# Substitutions in a minibinder against a lactoylglutathione lyase family protein

The target was a lactoylglutathione lyase family protein from Pseudonocardiaceae, possibly a single domain of it.

Target sequence: MSETLNSSGFFELGSDDPQRTEEFYGSLFGWNFGPGHGRPYTFITLPNGRMLGALWDTTEEPGTGLPPNYIVNVIEVADVEDTVRRATEAGGTVVISPTRVEQGTHFAYLRDPAGLLFAVATPVAEQQG

The site combined strands bearing aromatic and aliphatic residues (Y41, F43, W56, I96, F107, Y109) and the acidic E12 with loops carrying R39, P40 and E61 through T64. A further acid, E60, lay just before the latter loop.

The binder was a helical design of 76 residues.

Starting sequence: MKLTEEDAERLIKEVSELYKKGIPDEELYEKLKEIYEILNKYYKEGYKKRTVDPAPSGYLAKLQVRINNLEEKLKQ

The predicted pose of the binder on its target:
């Protein structure tokens, strides 16, 4: 079973008070936060080690166009630029334009026609080739 | 030059301090590009050796966005 395209297995939380956010979800659901290698960015895992997503400290992200508190699903797609083009033709808007990190990560942040924020990214394996 | 996790954390903090200082956009752009290249090398080397979690490039992703935004602003 390797149907990861057009699905979400990872979410990103943005918080302007990440310590409080960690305490809330940790106490409520037992989520673990860390060890991130690039604060203000930490991982969210279950006690069994399953990766759920990541947490951003949005006080460190002025002027990116993202709200101070948010949640987005990161939907895996084969082609970020094609997805963004099709999304905008369907009434969506771009928040962060397609961006490629040299390691092969390719992503964008969008809003659907109702304004709901989400992200698209290429899978790690496809990013290598 | 060998980078440690503490070195990477220091560079990330430096980015935050540069924004707080409010330095001119051209200077910020050049400094962020320099820091990005150092951090990118650190994460790339760690990923290959499995000594750095492969998912942490999310910080680099946000840093790349900041650099791109500055580049566009400076074109104007």
């Amino acid at each position: 079973m390797s149907e990861t395209l057009n699905s979400s297995g990872f979410f990103e939380l943005g918080s302007d008070d990440p310590q409080r956010t960690e305490e809330f979800y940790g106490s409520l659901f037992g989520w673990n936060f860390g060890p991130g290698h690039g604060r203000p960015y930490t991982f969210i895992t279950l006690p069994n080690g399953r990766m759920l997503g990541a947490l951003w400290d949005t006080t460190e992200e002025p002027g990116t166009g993202l709200p101070p508190n948010y949640i987005v699903n990161v939907i895996e797609v084969a082609d970020v630029e094609d997805t963004v083009r099709r999304a905008t033709e369907a009434g969506g808007t771009v928040v962060i334009s397609p961006t490629r990190v040299e390691q092969g990560t390719h992503f964008a942040y969008l809003r659907d026609p109702a304004g709901l924020l989400f992200a698209v990214a290429t899978p790690v394996a496809e990013q290598q080739g | 030059m060998k980078l440690t996790e503490e070195d990477a954390e220091r560079l990330i903090k430096e980015v935050s301090e540069l924004y707080k200082k409010g330095i001119p956009d051209e200077e910020l752009y050049e400094k962020l590009k320099e820091i990005y290249e150092i951090l990118n090398k650190y994460y790339k080397e760690g990923y290959k050796k499995r000594t750095v979690d492969p998912a942490p490039s999310g910080y680099l992703a946000k840093l790349q966005v900041r650099i791109n935004n500055l580049e566009e602003k400076l074109k104007q």

All structures and outcomes here were predicted by computation, and none was tested experimentally. Each mutant was compared with the parent sequence, meaning the best design up to that point.

## Y19K

Binder Y19, in helix 1, rested against target P62. As a result of Y19K, predicted affinity was gained, and the mutant became the parent sequence. The lysine hydrogen-bonded to target T59 and lay against E60. The pose shifted, bringing binder K62 against target Y41 and parting binder Y59 from target W56. A flexible cation probably suited this acidic edge better than a ring.

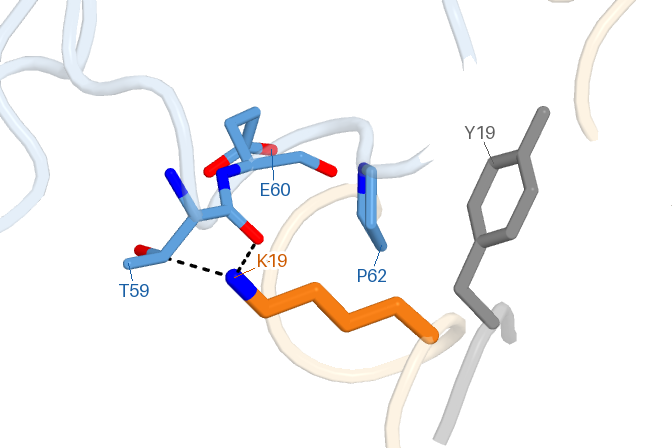
Y19K, with the old side chain in gray, the new one in orange and target T59, E60 and P62 in blue. Dashes in these pictures mark polar contacts in a single prediction; the text goes by what most predictions agree on, which may be fewer bonds.

## G58W

Binder G58, in helix 3, only grazed target Y41. With G58W, binding was predicted to be far poorer. The complex could not be modelled reliably, perhaps because an indole had no room where the helix approached the target's strands.

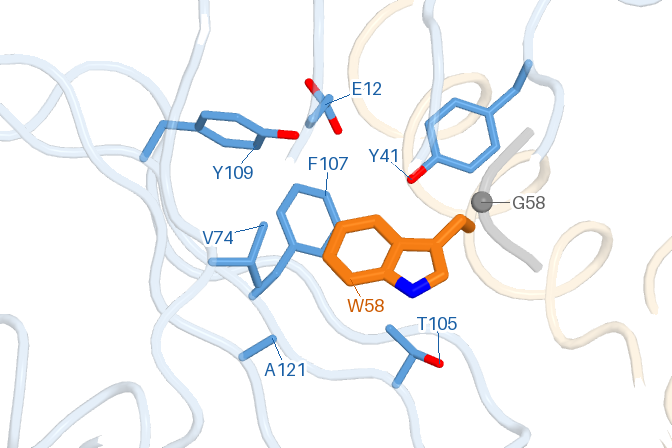
G58W with target E12, Y41, F107 and Y109.

## Q64R

Binder Q64, in helix 3, lay against target T99. Predicted affinity for Q64R showed no real departure from the parent sequence. Arginine kept the same contact, and its charge apparently found no partner. It was not retained.

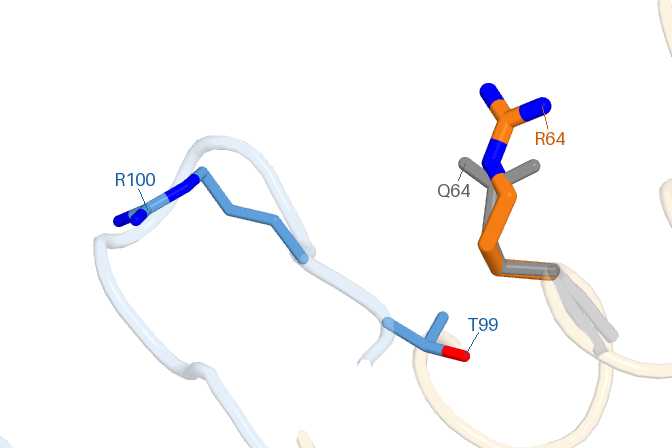
Q64R with target T99 and R100.

## S16T

Binder S16, in helix 1, hydrogen-bonded to target E60. In modelled binding, S16T was on par with the parent sequence and was not kept. Threonine preserved a hydrogen bond and added packing against E60, suggesting that either hydroxyl served.

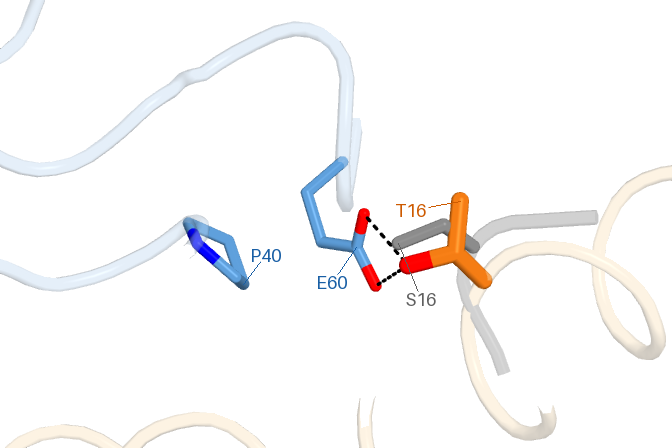
S16T with target P40 and E60.

## K19S, A61N, K62R and R66A

Binder K19 contacted target T59 and E60. In helix 3, A61 touched target F107, R66 paired with target E61, and K62 formed a salt bridge to target E12 amid Y41, W56, Y70 and Y109. Introduced together, the substitutions were a large setback for predicted binding. No dependable pose emerged. Disturbing the enclosed lysine was a plausible cause, but no substitution was isolated.

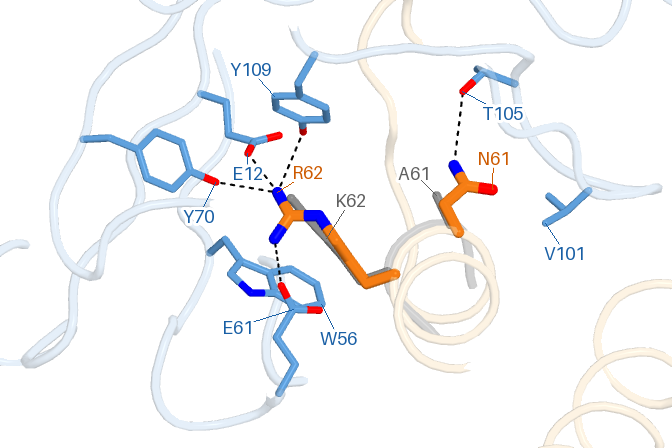
K62R and A61N with target E12, W56, Y70 and Y109.

## P54A

Binder P54, early in helix 3, leaned on target F43. As a result of P54A, predicted affinity was neither gained nor lost, and proline stayed. Alanine made no lasting target contact, so this packing probably contributed little.

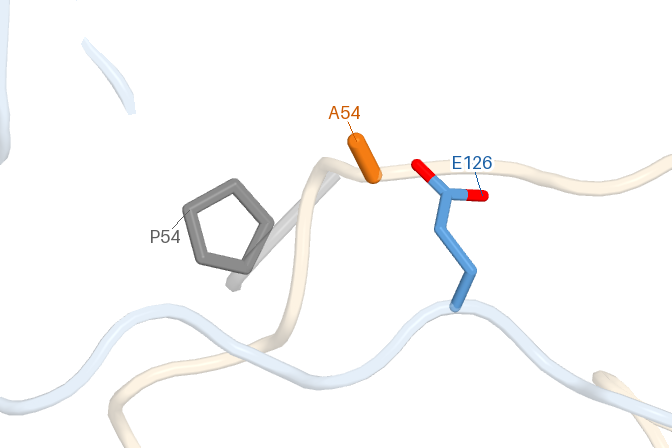
P54A with target E126, the old binder laid onto the new pose.

## S16T, P56L, R66K and N69R

Binder S16 bonded to target E60 and R66 to target E61. Also in helix 3, P56 had no stable partner and N69 brushed target G63 and T64. With these substitutions, binding was predicted to be far better, and all four were carried forward.

Binder R69 settled against target T64, T16 and K66 kept their acidic partners, and L56 made no lasting contact. Elsewhere, binder K19 gained a salt bridge to target E61, while binder E5 and D53 engaged target R39. Better charge pairing on both loops may explain the gain. S16T had been neutral alone, and the others were not separated.

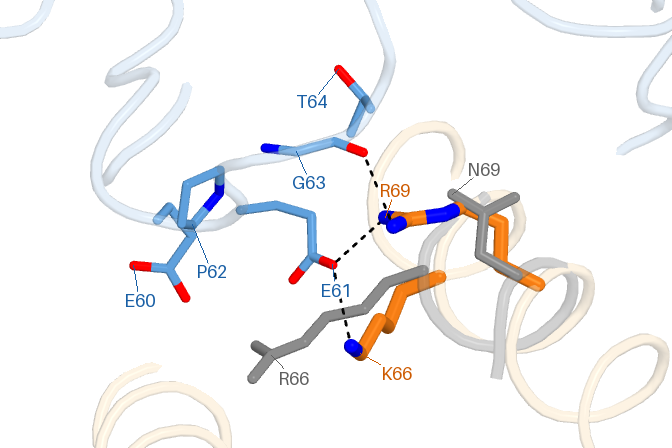
N69R and R66K with target E60 through T64.

## E5S, K19N, A55T and R69N

Binder E5, in helix 1, paired with target R39, and K19 with target E60 and E61. Binder A55, in helix 3, touched target T42 and F43, and R69 touched target T64. Predicted affinity declined steeply from the parent sequence. Binder T55 added contact with target P35, but the salt bridges from positions 5, 19 and 66 disappeared and N69 scarcely reached the target. The lost charge pairs probably outweighed the added packing.

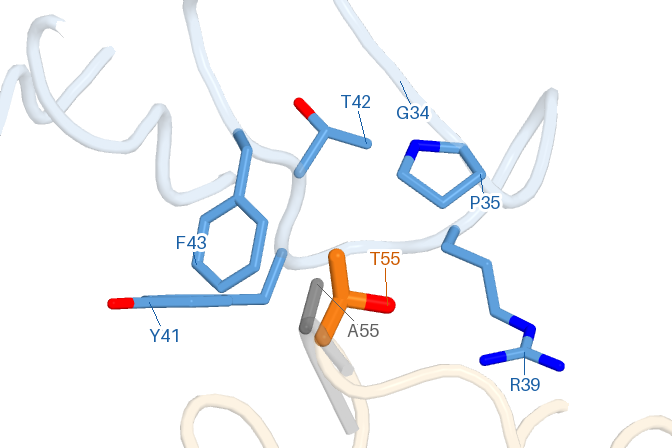
A55T with target P35, Y41, T42 and F43.

## E9A, Q64K and K66A

Binder E9, in helix 1, grazed target R39, Q64 touched target T99, and K66 paired with target E61. In modelled binding, the mutant was superior to the parent sequence and replaced it.

Binder A9 still only grazed the target, and A66 touched target E61 without a salt bridge. Binder K64 and R69 gained hydrogen bonds to the target backbone at R100 and P62, respectively. These may have supplied the gain, though no single substitution could be credited. A charge at position 66 appeared dispensable here.

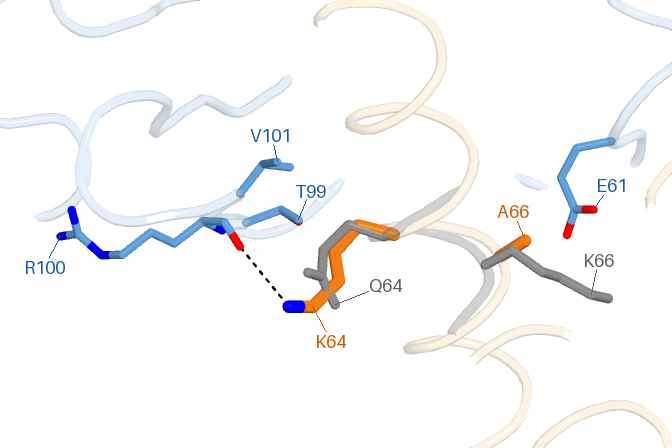
Q64K and K66A with target E61, T99, R100 and V101.

## T16R, D53M, A55V and A66Y

Binder T16 bonded to target E60, and the loop residue D53 paired with target R39. Binder A55 touched target T42 and F43, and A66 touched target E61. Together, the substitutions were a large setback for predicted binding. Binder R16 formed a salt bridge to target E60 and V55 packed more widely, but positions 19, 53 and 69 each lost a salt bridge. The larger side chains may have disrupted the existing charge network.

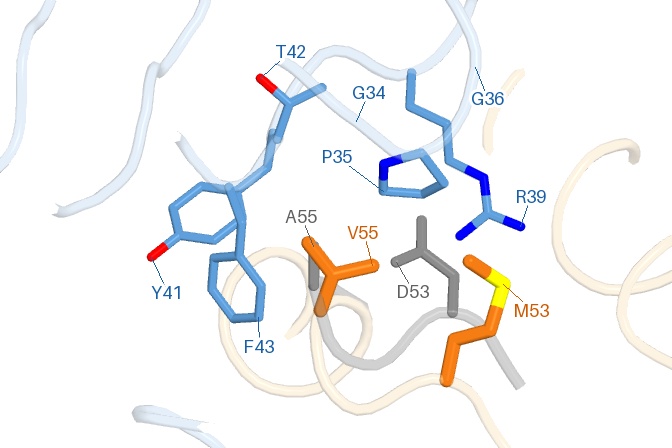
A55V and D53M with target P35, R39, Y41, T42 and F43.

## K19Q, A55L, V65G and R69Y

Binder K19 and R69 held the target's acidic stretch, A55 touched target T42 and F43, and V65, in helix 3, covered target I96 and F107. As a result of these substitutions, much predicted affinity was lost. The pose shifted, with binder L55 reaching target G36, R39 and Y41. Binder Q19 made no salt bridge, Y69 disengaged and G65 hardly touched the strands. Losses of both charge and hydrophobic packing probably contributed.

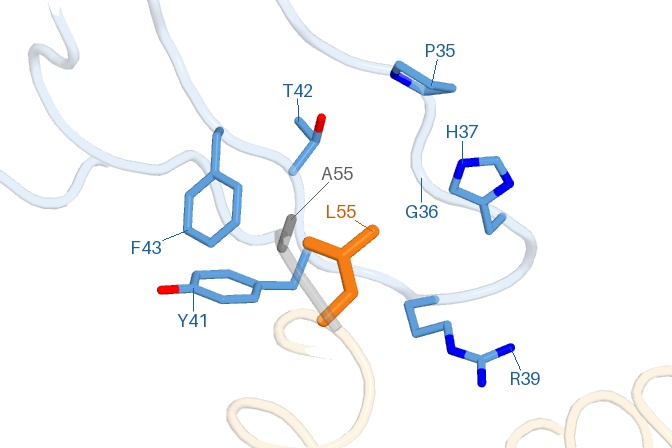
A55L with target G36, R39, Y41, T42 and F43.

## K19Y, K64Q, A66R and R69N

Binder K19 paired with target E60 and E61, K64 bonded to the target R100 backbone, A66 touched target E61, and R69 spanned target E61 to T64. With all four returned to their starting residues, binding was predicted to be poorer. Binder R66 bridged both acids, but Y19 and N69 made only glancing contact and Q64 lacked the backbone bond. One arginine apparently could not replace the more distributed interactions.

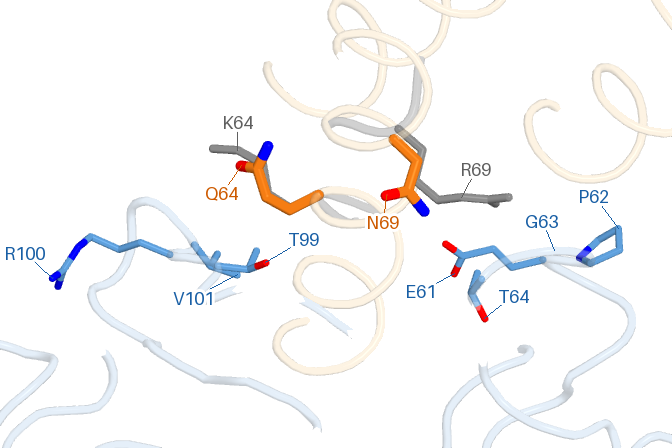
K64Q and R69N with target E61, T64, T99 and R100.

## K44M

Binder K44, in helix 2, had no persistent target contact. Predicted affinity for K44M stayed level with the parent sequence, which was kept. Binder M44 and Y43 both met target Q103, but packing on this polar residue seemed to add little.

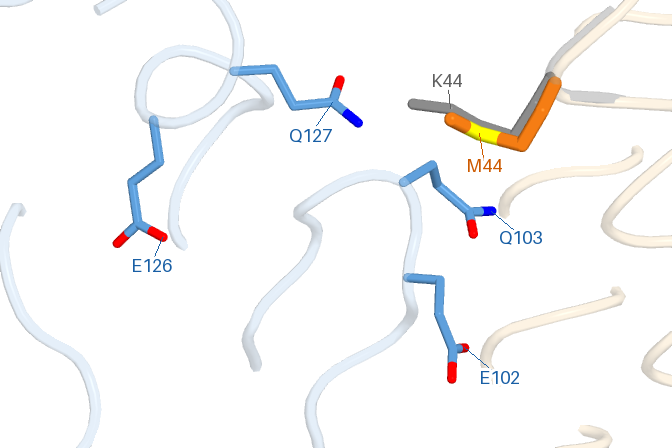
K44M with target E102, Q103, E126 and Q127.

## A9K, I12Q, K48N and P54V

In binder helix 1, A9 grazed target R39 and I12 lay on target R39 and P40. Binder K48, in helix 2, had no stable partner, and P54 touched target P35 and F43. In modelled binding, the mutant was far inferior to the parent sequence. Binder K9 and Q12 contacted target R39, and V54 kept proline's partners. However, binder E5 lost its backbone hydrogen bond with target R39, and K19 its bonds to target E60, suggesting that helix 1 was less well seated.

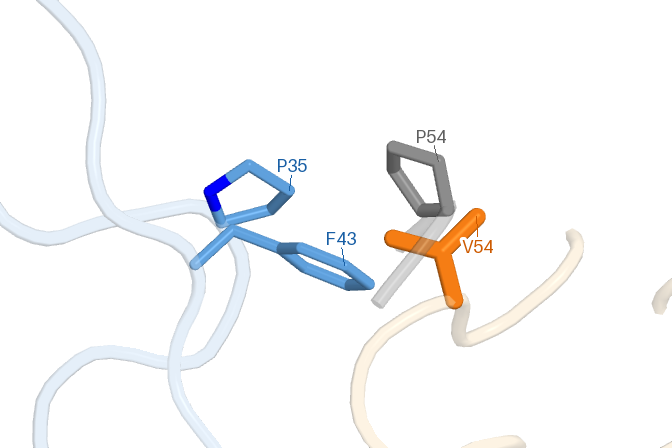
P54V with target P35 and F43.

## A9K

Binder A9, at the fringe of target R39, was next changed alone. A9K was a large setback for predicted binding. Lysine merely brushed target H37, while the E5 backbone bond and the K19 salt bridge to target E60 were again lost. Its charge or bulk near target R39 probably disturbed helix 1, which could account for much of the preceding result.

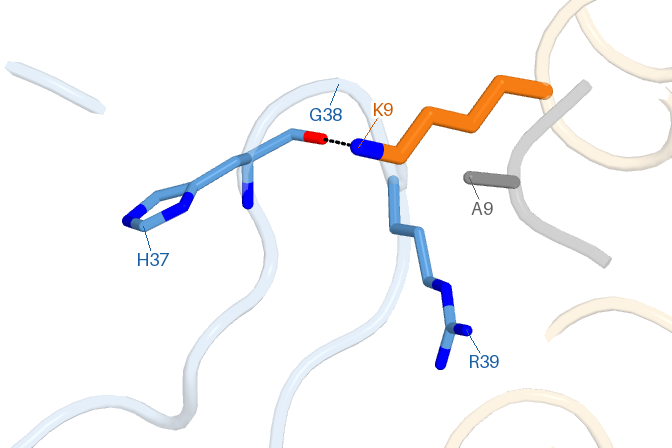
A9K with target H37, G38 and R39.

## K19Q, Y47F, A61R and K64S

Binder K19 paired with target E60 and E61, and Y47, in helix 2, touched target Q127. Binder A61 met target F107, and K64 met target T99 and R100. As a result of the substitutions, predicted affinity fell sharply. In a shifted pose, binder R61 hydrogen-bonded to target Y41, but Q19 lacked salt bridges and F47 and S64 largely withdrew. Crowding at position 61 and the loss of both lysines were plausible causes.

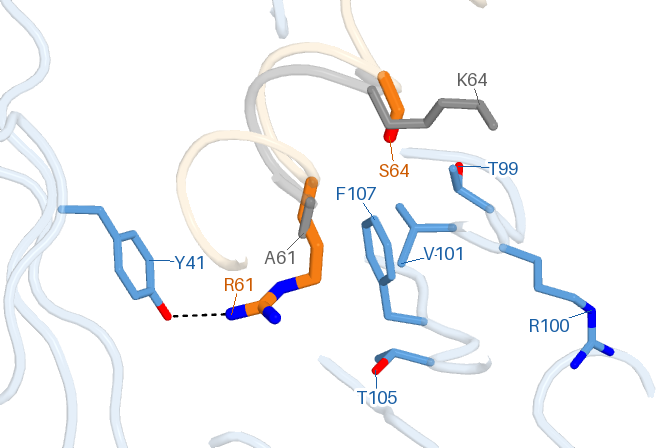
A61R and K64S with target Y41, T99, R100, V101 and F107.

## K19F, Y36E, D53N and P54L

Binder K19 paired with target E60 and E61, and D53 with target R39. Binder Y36, in helix 2, skimmed target V101 and E102, and P54 touched target P35 and F43. With these substitutions, binding was expected to be far poorer. Binder F19 rested on target P62 and N53 on target P35, while E36 and L54 made little or no contact. Binder R69 also lost its salt bridge. Weaker charge pairing on both loops was the likely reason.

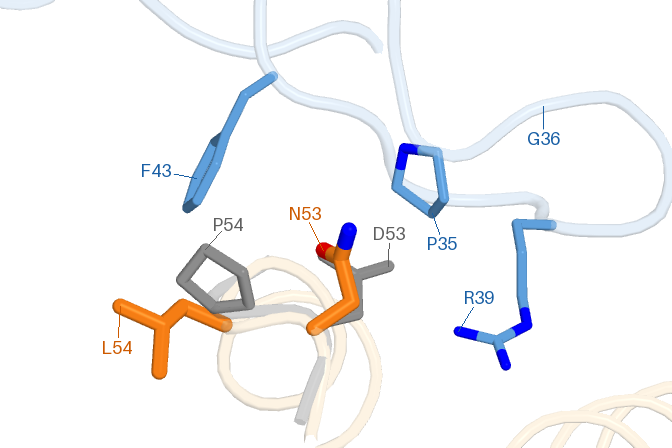
D53N and P54L with target P35, G36, R39 and F43.

## The resulting design

The best design came from the E9A, Q64K and K66A mutant. Relative to the start it carried E9A, S16T, Y19K, P56L, Q64K, R66A and N69R. It was predicted to bind far better, with a confidently modelled interface.

Final sequence: MKLTEEDAARLIKEVTELKKKGIPDEELYEKLKEIYEILNKYYKEGYKKRTVDPALSGYLAKLKVAINRLEEKLKQ

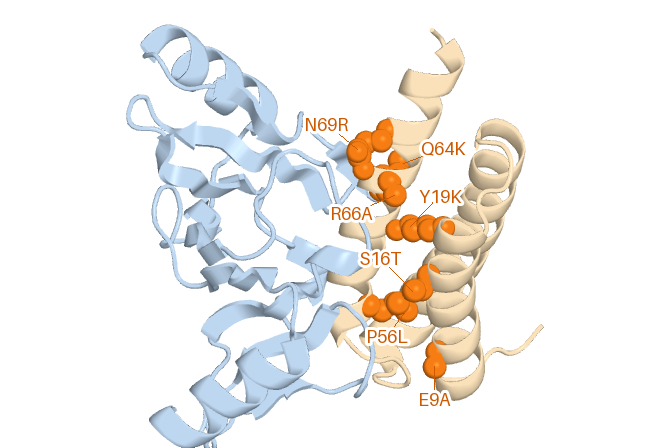
The final complex, with the target in pale blue, the binder in pale orange and side chains differing from the start as orange spheres.

## What the target wanted from a binder

The predictions favored complementary charges on two target loops. Long cations at binder positions 19 and 69 and a hydroxyl at 16 engaged target E60 to T64, while acids at 5 and 53 paired with target R39, beside the hydrophobic binder I12. Along helix 3, the favored design placed compact nonpolar residues at 55, 61 and 65 against the strands, K62 against target E12, and K64 at the target R100 backbone. Most of these preferences were inferred from contacts and combined substitutions.

The clearest things to avoid, each seen alone, were tryptophan in place of binder G58 and lysine at position 9. Every mutant that removed K19, or enlarged A55 or A61, was also predicted to bind worse, although each carried other changes. Binder positions 44 and 54 tolerated their single substitutions, and extra packing did not appear to make up for broken charge pairs.